# Side-chain replacements in an antibody Fv modelled against a sugar diacid utilization regulator

Target, the sugar diacid utilization regulator from Eubacteriales (residues unprefixed): MHEIHQYDIQKNGELIDTLECYLNHKQSIRKTSELMGVHARTVSYRLQKIVKLTRIDFDNIVEMLAVRNGIIILKILELL

Starting Fv (heavy chain H: and light chain L:, each numbered sequentially): VH: EVQLVESGGGLVQPGGSLRLSCAASEFTISDYDISWVRQAPGKGLEWVSVIWPDGGADYADSVKGRFTISRDSSKNTLYLQMNSLRAEDTAVYYCARLKHPHRLAYWGQGTLVTVSS VL: DIQMTQPPSPLFASVGDRVTITCRASQSVDFFLAWYQQKPGKAPKLLIYKASNLQSGVPSRFSGSGSETEFTLTISSLQPDDFATYYCQQYYTLPWTFGQGTKVEIK

Here is the predicted structure of the unmutated complex.
Amino acid sequence: MHEIHQYDIQKNGELIDTLECYLNHKQSIRKTSELMGVHARTVSYRLQKIVKLTRIDFDNIVEMLAVRNGIIILKILELL
Amino acid sequence: EVQLVESGGGLVQPGGSLRLSCAASEFTISDYDISWVRQAPGKGLEWVSVIWPDGGADYADSVKGRFTISRDSSKNTLYLQMNSLRAEDTAVYYCARLKHPHRLAYWGQGTLVTVSS
Amino acid sequence: DIQMTQPPSPLFASVGDRVTITCRASQSVDFFLAWYQQKPGKAPKLLIYKASNLQSGVPSRFSGSGSETEFTLTISSLQPDDFATYYCQQYYTLPWTFGQGTKVEIK
């Protein structure tokens, strides 16, 4: 998650927000694009960028649990 | 299990039109990116078009302006409207559902389109 | 557009052989590379994604390696069911493009 956060800062990107929305909505591109107000293609390529930065596999349930925990930790740290 | 079944192929003359269908089962078609991929007889695979969950579309340059990808959510069916057909459009046409990001994980059996006088 | 190049087809092999099929991209596709198997009259079947990740249900004798522009599919011990045509495909950027295929034929 740190690599995505560094990228978001550098690029004014919304990768962490997109990832959180995607995971919270059953990995639905359609729902994520609706909620974030962006085209589905944009969501799809943001997810590809996340995979490039982190090497995560959305089919790996253990990795997805770790990703969700990482997002929570980052939110806590940024509130500090 | 995820299934995709193409239909609507056949013989058509150059300059003609044809609409292909891809019936989906075990998933909601508007929730996923779905592509058409074609294969000319004895040749390799060529990506043709993709429809995104929000209804946006992208096309290969070779078909842009002539082909239109669409869907009917009430019938859970993907379509490819092919206009101004040319001999080089002769191929087996597959629909394939993407698994993110962007790999073609689920394929139909294909439907043959022959463009010939 | 990114061109994907596979070696000349066919590749002749015997049951039990270690078979290696290569794929080269005209520019970097990072690790967004897939391998497909296709038998005559059948749809392609996804074998490998992310250059090296085995798709669910695919036998462990299949493996993939490489990154950027050079990729390899390996069949550790060729089985009778493995005589087929193999395609690489980049899914890094549109248009998504395939190699021309490598047919594995019985020697």

All structures and binding changes are computed rather than measured, and reflect how a structure prediction model rates each variant's interface.

Design 1. H:Asp58→Asn alters a CDR-H2 residue that forms a salt bridge with target Arg41. Predicted affinity falls, and the starting Fv remains the template. The variant has no reliable pose, but since asparagine keeps the size of aspartate without its charge, the lost ion pair is the likely cause.

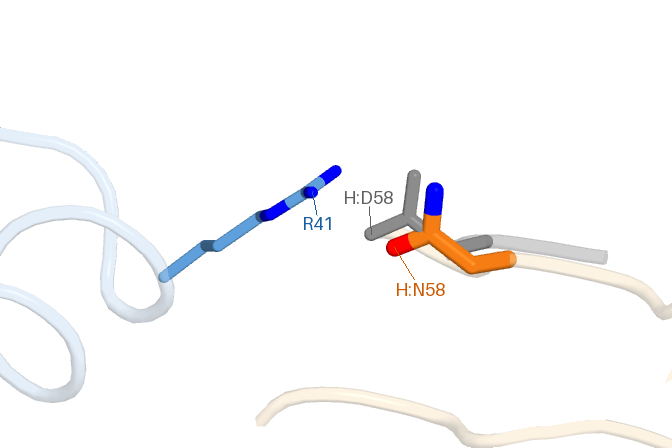
H:Asp58→Asn beside target Arg41, with the old side chain gray, the new one orange and target residues blue. The close-ups each come from a single predicted structure, whose polar contacts are dashed; the description keeps to bonds found in a majority of the models.

Design 2. L:Phe31→Asp + L:Tyr49→Asn replaces a CDR-L1 ring lying against Val51, Lys52 and Arg55, and a framework tyrosine that packs and hydrogen-bonds with Asp57. Predicted binding is reduced, and neither replacement is kept. The complex cannot be placed with confidence. Both new side chains are small and polar, so lost aromatic packing at either site could be responsible.

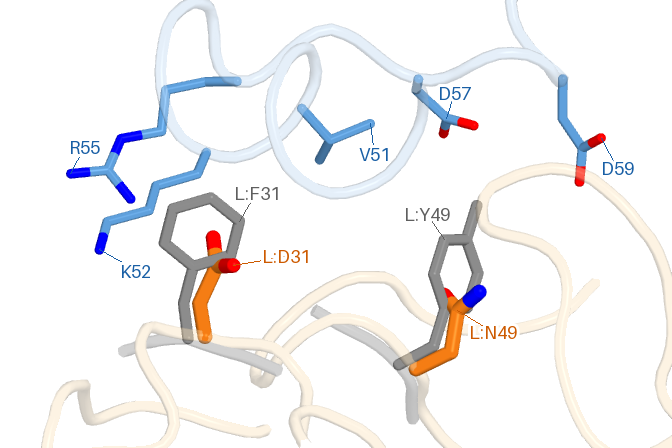
L:Phe31→Asp + L:Tyr49→Asn, overlaid on the template pose, with target Val51, Lys52, Arg55 and Asp57.

Design 3. H:Gly56→Arg adds a side chain at a CDR-H2 position with no consistent target contact. The modelled interface improves, and this design becomes the template. H:Arg56 rests against His39, in a target loop, and hydrogen-bonds to it. Its length probably extends the interface without sacrificing an existing side-chain contact.

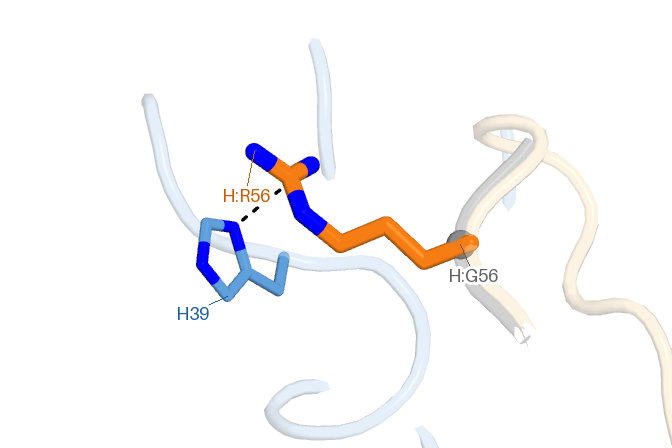
H:Gly56→Arg beside target His39.

Design 4. H:Arg56→Asn + L:Phe32→His changes the partner of His39 and a CDR-L1 ring that covers the helical residues Gln48, Val51 and Lys52. Predicted affinity decreases sharply, so the template stands. No dependable pose emerges. Asparagine may be too short to reach His39 and histidine too polar for Val51, but the effects cannot be separated.

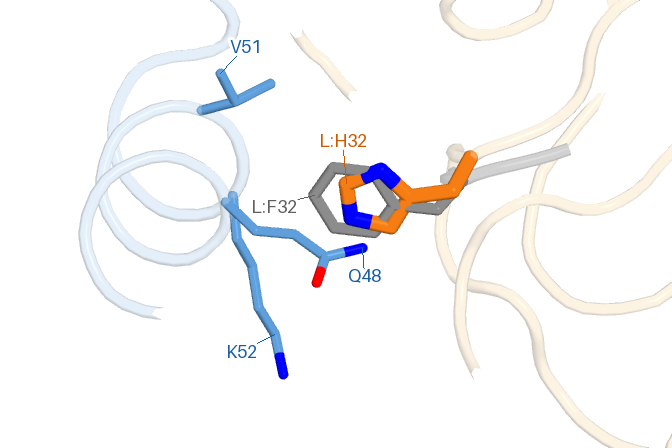
L:Phe32→His with target Gln48, Val51 and Lys52.

Design 5. L:Phe31→Thr acts alone on the ring that contacts Val51, Lys52 and Arg55. It is predicted to diminish binding greatly and is discarded. Although the pose is uncertain, a short, branched side chain presumably cannot cover the valine and the aliphatic stems of lysine and arginine as phenylalanine does.

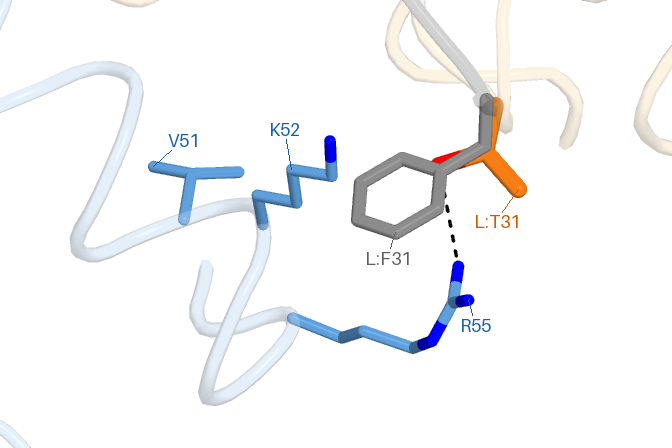
L:Phe31→Thr with target Val51, Lys52 and Arg55.

Design 6. H:Asp54→Arg + H:His100→Arg replaces a CDR-H2 residue that touches Ala40 and hydrogen-bonds to its backbone, and a CDR-H3 residue resting on Ile29. The modelled interface deteriorates markedly, and the template is retained. With no trustworthy pose, the cause is open: arginine may disrupt the backbone bond, or bring unwelcome charge and bulk to Ile29.

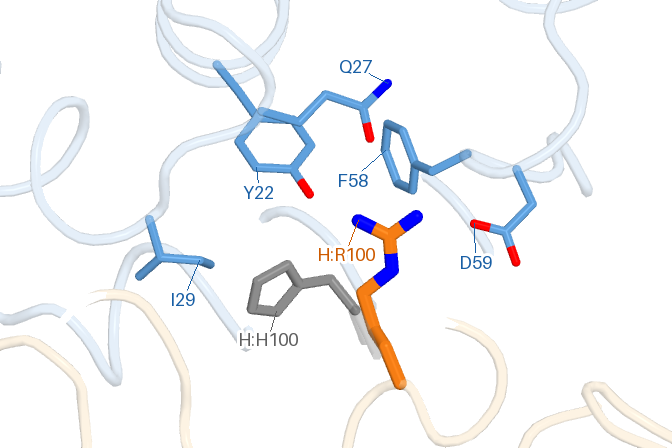
H:His100→Arg, overlaid on the template pose, with target Tyr22, Gln27, Ile29, Phe58 and Asp59.

Design 7. H:Asp33→Glu + H:His102→Phe changes a CDR-H1 residue that only grazes Ile29 and Ser44, and a CDR-H3 histidine that lies on Ser44, Tyr45 and Gln48, hydrogen-bonding to the serine and glutamine. Predicted affinity rises, and both replacements enter the template. H:Phe102 keeps the packing without those bonds, while the longer H:Glu33 now hydrogen-bonds to Ser44. The pair plausibly divides the polar and packing roles, though neither can be credited alone.

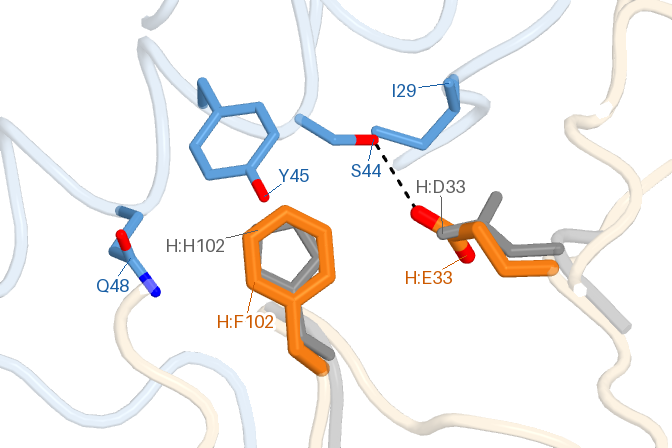
H:Asp33→Glu + H:His102→Phe with target Ile29, Ser44, Tyr45 and Gln48.

Design 8. H:Phe102→Arg + L:Thr93→Ile replaces the ring on Ser44, Tyr45 and Gln48, along with a CDR-L3 residue that skims Tyr45. Predicted binding is strongly reduced, and the pair is dropped. The model settles on no clear arrangement. Exchanging a well-packed ring for a flexible cation is the likelier cause, but the isoleucine may contribute.

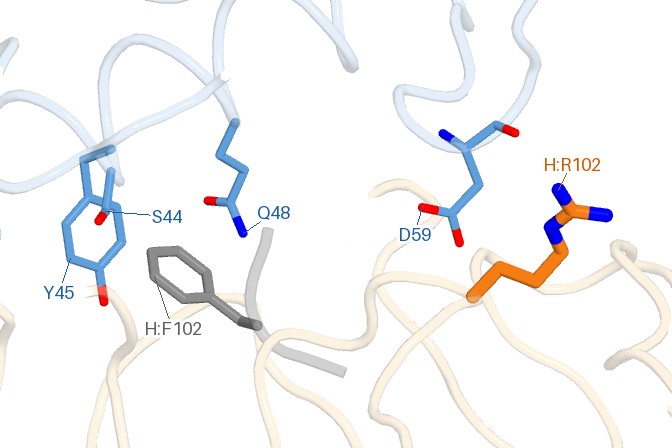
H:Phe102→Arg, overlaid on the template pose, with target Ser44, Tyr45 and Gln48.

Design 9. H:His100→Gln + L:Tyr92→Asp alters the CDR-H3 contact with Ile29 and a CDR-L3 tyrosine only marginally touching Tyr45, Gln48 and Lys52. The combination is predicted to boost binding and becomes the template. H:Gln100 packs on Leu47 as well as Ile29, whereas L:Asp92 merely brushes Tyr45 and Gln48. A neutral, flexible side chain may fit this hydrophobic patch better, although its contribution is not isolated.

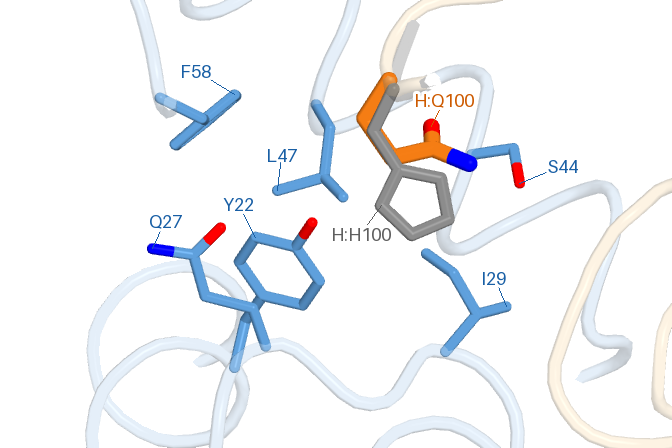
H:His100→Gln with target Tyr22, Ile29, Leu47 and Phe58.

Design 10. L:Phe31→Leu puts an aliphatic side chain in place of the ring on Val51, Lys52 and Arg55. Predicted affinity falls steeply, leaving the template as it was. L:Leu31 retains only Arg55, and L:Lys50 also loses its packing on Val51 and Arg55. Together with the aspartate and threonine variants, this suggests that the site needs a broad, flat ring and that hydrophobicity alone is insufficient.

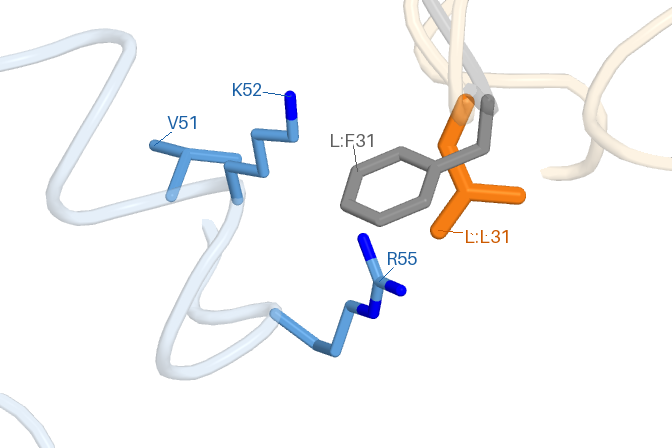
L:Phe31→Leu with target Val51, Lys52 and Arg55.

Design 11. H:Pro101→Phe enlarges a CDR-H3 residue seated on Gln48 and Val51. The modelled interface deteriorates severely, and proline stays. H:Phe101 keeps those contacts and adds Tyr22, Ile29, Leu47 and Phe58, but H:Gln100 shifts from Ile29 and Leu47 to Phe58, and L:Tyr49 stops packing on Asp57. The wider contact probably comes at the cost of displaced neighbours and the loop shape that proline imposes.

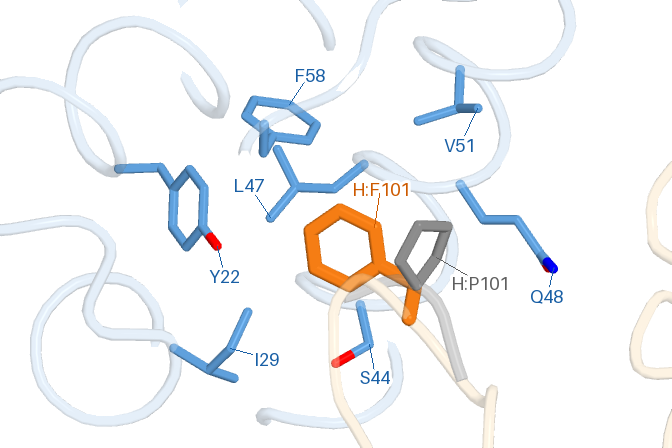
H:Pro101→Phe with target Tyr22, Ile29, Leu47, Gln48, Val51 and Phe58.

Design 12. L:Leu94→Ile swaps isomers at a CDR-L3 position in glancing contact with Tyr45. Predicted binding is essentially unchanged, and the template keeps leucine. Isoleucine touches Tyr45 just as lightly, so branching seems to matter little here.

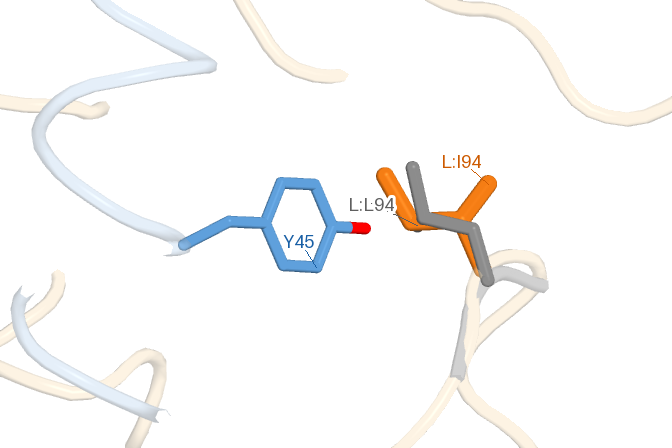
L:Leu94→Ile beside target Tyr45.

Design 13. H:Phe102→Asp changes only the ring lying on Ser44, Tyr45 and Gln48. Predicted affinity decreases substantially, and the replacement is not adopted. The binding mode is unresolved. Histidine and phenylalanine both pack here, which suggests that this helix face favors a ring over a small charged group that is costly to bury.

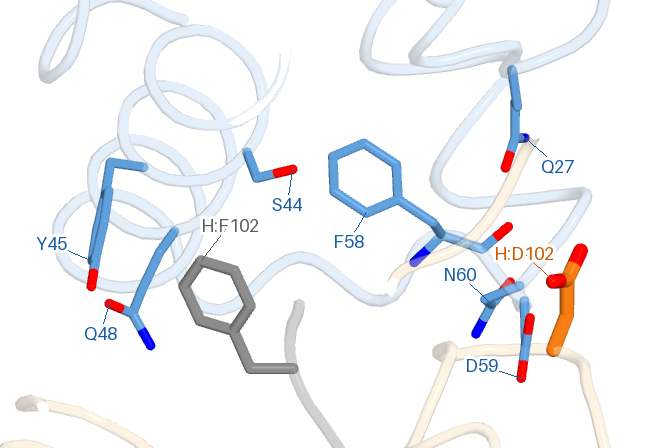
H:Phe102→Asp, overlaid on the template pose, with target Ser44, Tyr45 and Gln48.

Design 14. L:Asn53→Thr + L:Leu94→Met replaces a CDR-L2 hydrogen-bond partner of Asp57 and the leucine at the edge of Tyr45. Predicted binding is improved, and both replacements join the template. L:Thr53 only grazes Asp57, and L:Met94 remains peripheral to Tyr45. L:Lys50 trades its packing on Val51 and Arg55 for a hydrogen bond from its own backbone to Arg55. These contacts do not clearly explain the gain.

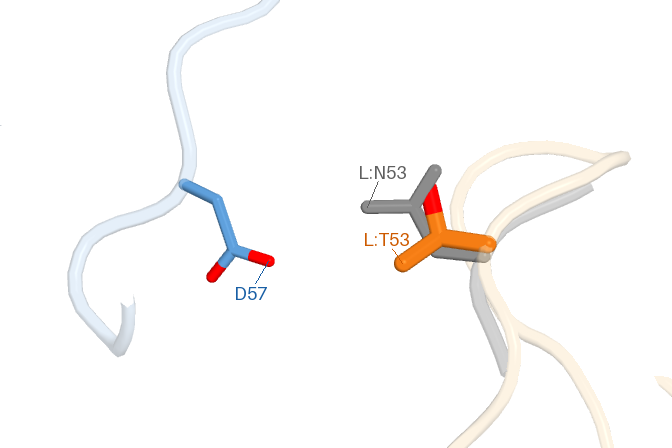
L:Asn53→Thr beside target Asp57.

Design 15. H:Arg56→Tyr + H:Phe102→Ile replaces the arginine bonded to His39 and the ring on Ser44, Tyr45 and Gln48. The pair is predicted to diminish binding considerably and is set aside. H:Tyr56 finds no stable partner, and H:Ile102 reaches only Tyr45. H:Gln100 takes over the Ser44 hydrogen bond from H:Glu33 and H:Trp52 gains packing, but H:Pro101 leaves Gln48 and L:Lys50 loses its new bond. Weaker contact at either replaced position could account for the result.

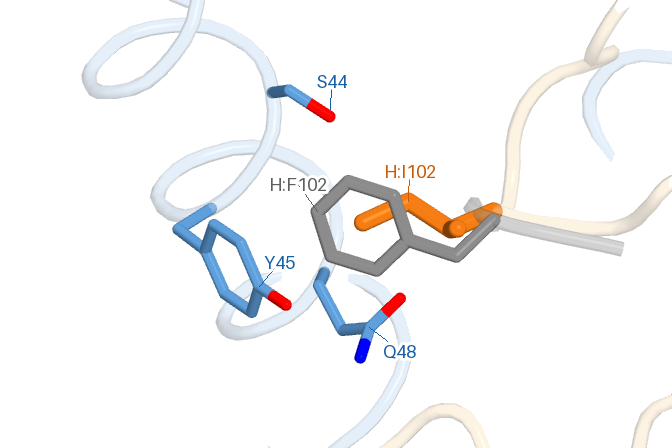
H:Phe102→Ile with target Ser44, Tyr45 and Gln48.

Design 16. H:Asp58→His + H:Pro101→Asn changes the salt-bridge partner of Arg41 and the proline on Gln48 and Val51. Predicted affinity falls by a wide margin, and the template stands. H:His58 makes no lasting contact, while H:Asn101 packs and hydrogen-bonds with Asp57 instead. H:Gln100 moves from Ile29 and Leu47 to Gln27 and Phe58, and H:Phe102 loses Tyr45. Both the missing charge and a rearranged CDR-H3 may contribute, consistent with designs 1 and 11.

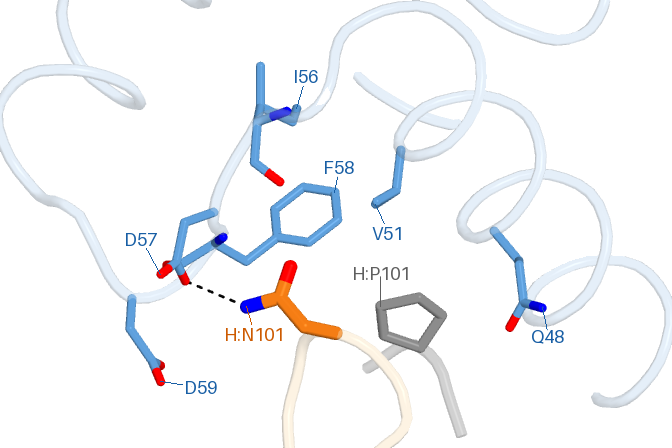
H:Pro101→Asn with target Gln48, Val51, Asp57 and Phe58.

The best overall is design 14, with a confidently modelled interface and predicted binding far better than that of the starting Fv. It carries H:Asp33→Glu + H:Gly56→Arg + H:His100→Gln + H:His102→Phe + L:Asn53→Thr + L:Tyr92→Asp + L:Leu94→Met.

Final Fv: VH: EVQLVESGGGLVQPGGSLRLSCAASEFTISDYEISWVRQAPGKGLEWVSVIWPDGRADYADSVKGRFTISRDSSKNTLYLQMNSLRAEDTAVYYCARLKQPFRLAYWGQGTLVTVSS VL: DIQMTQPPSPLFASVGDRVTITCRASQSVDFFLAWYQQKPGKAPKLLIYKASTLQSGVPSRFSGSGSETEFTLTISSLQPDDFATYYCQQYDTMPWTFGQGTKVEIK

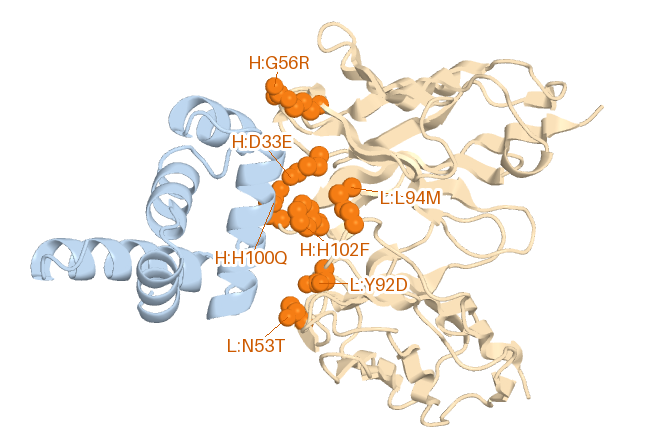
The final complex, with the target pale blue, the Fv pale orange and side chains that differ from the start as orange spheres.

Against this target, the predictions favor aromatic cover of the helical surface from Ser44 to Lys52: H:Phe102 on Ser44, Tyr45 and Gln48, and L:Phe31 with L:Phe32 over Val51 and Lys52. Proline is preferred at H:101, beside a neutral H:Gln100 that reaches Ile29 and Leu47. The favored polar contacts are an acid at H:58 for Arg41, a long hydrogen-bonding arginine at H:56 for His39, and glutamate at H:33 for Ser44. Support for L:Phe32, H:Gln100 and H:Glu33 comes only from paired replacements.

The best model also retains H:Asp54 at Ala40, L:Tyr49 at Asp57, and salt bridges from H:Lys99 and H:Arg103 to Asp59 and from L:Asp30 to Lys52, none of them tested singly. Peripheral positions such as L:94 appear more tolerant. The predictions argue against neutralizing H:Asp58, exchanging the rings at L:31 or H:102 for aliphatic or charged side chains, and seeking extra contacts at H:101 that displace neighbouring residues.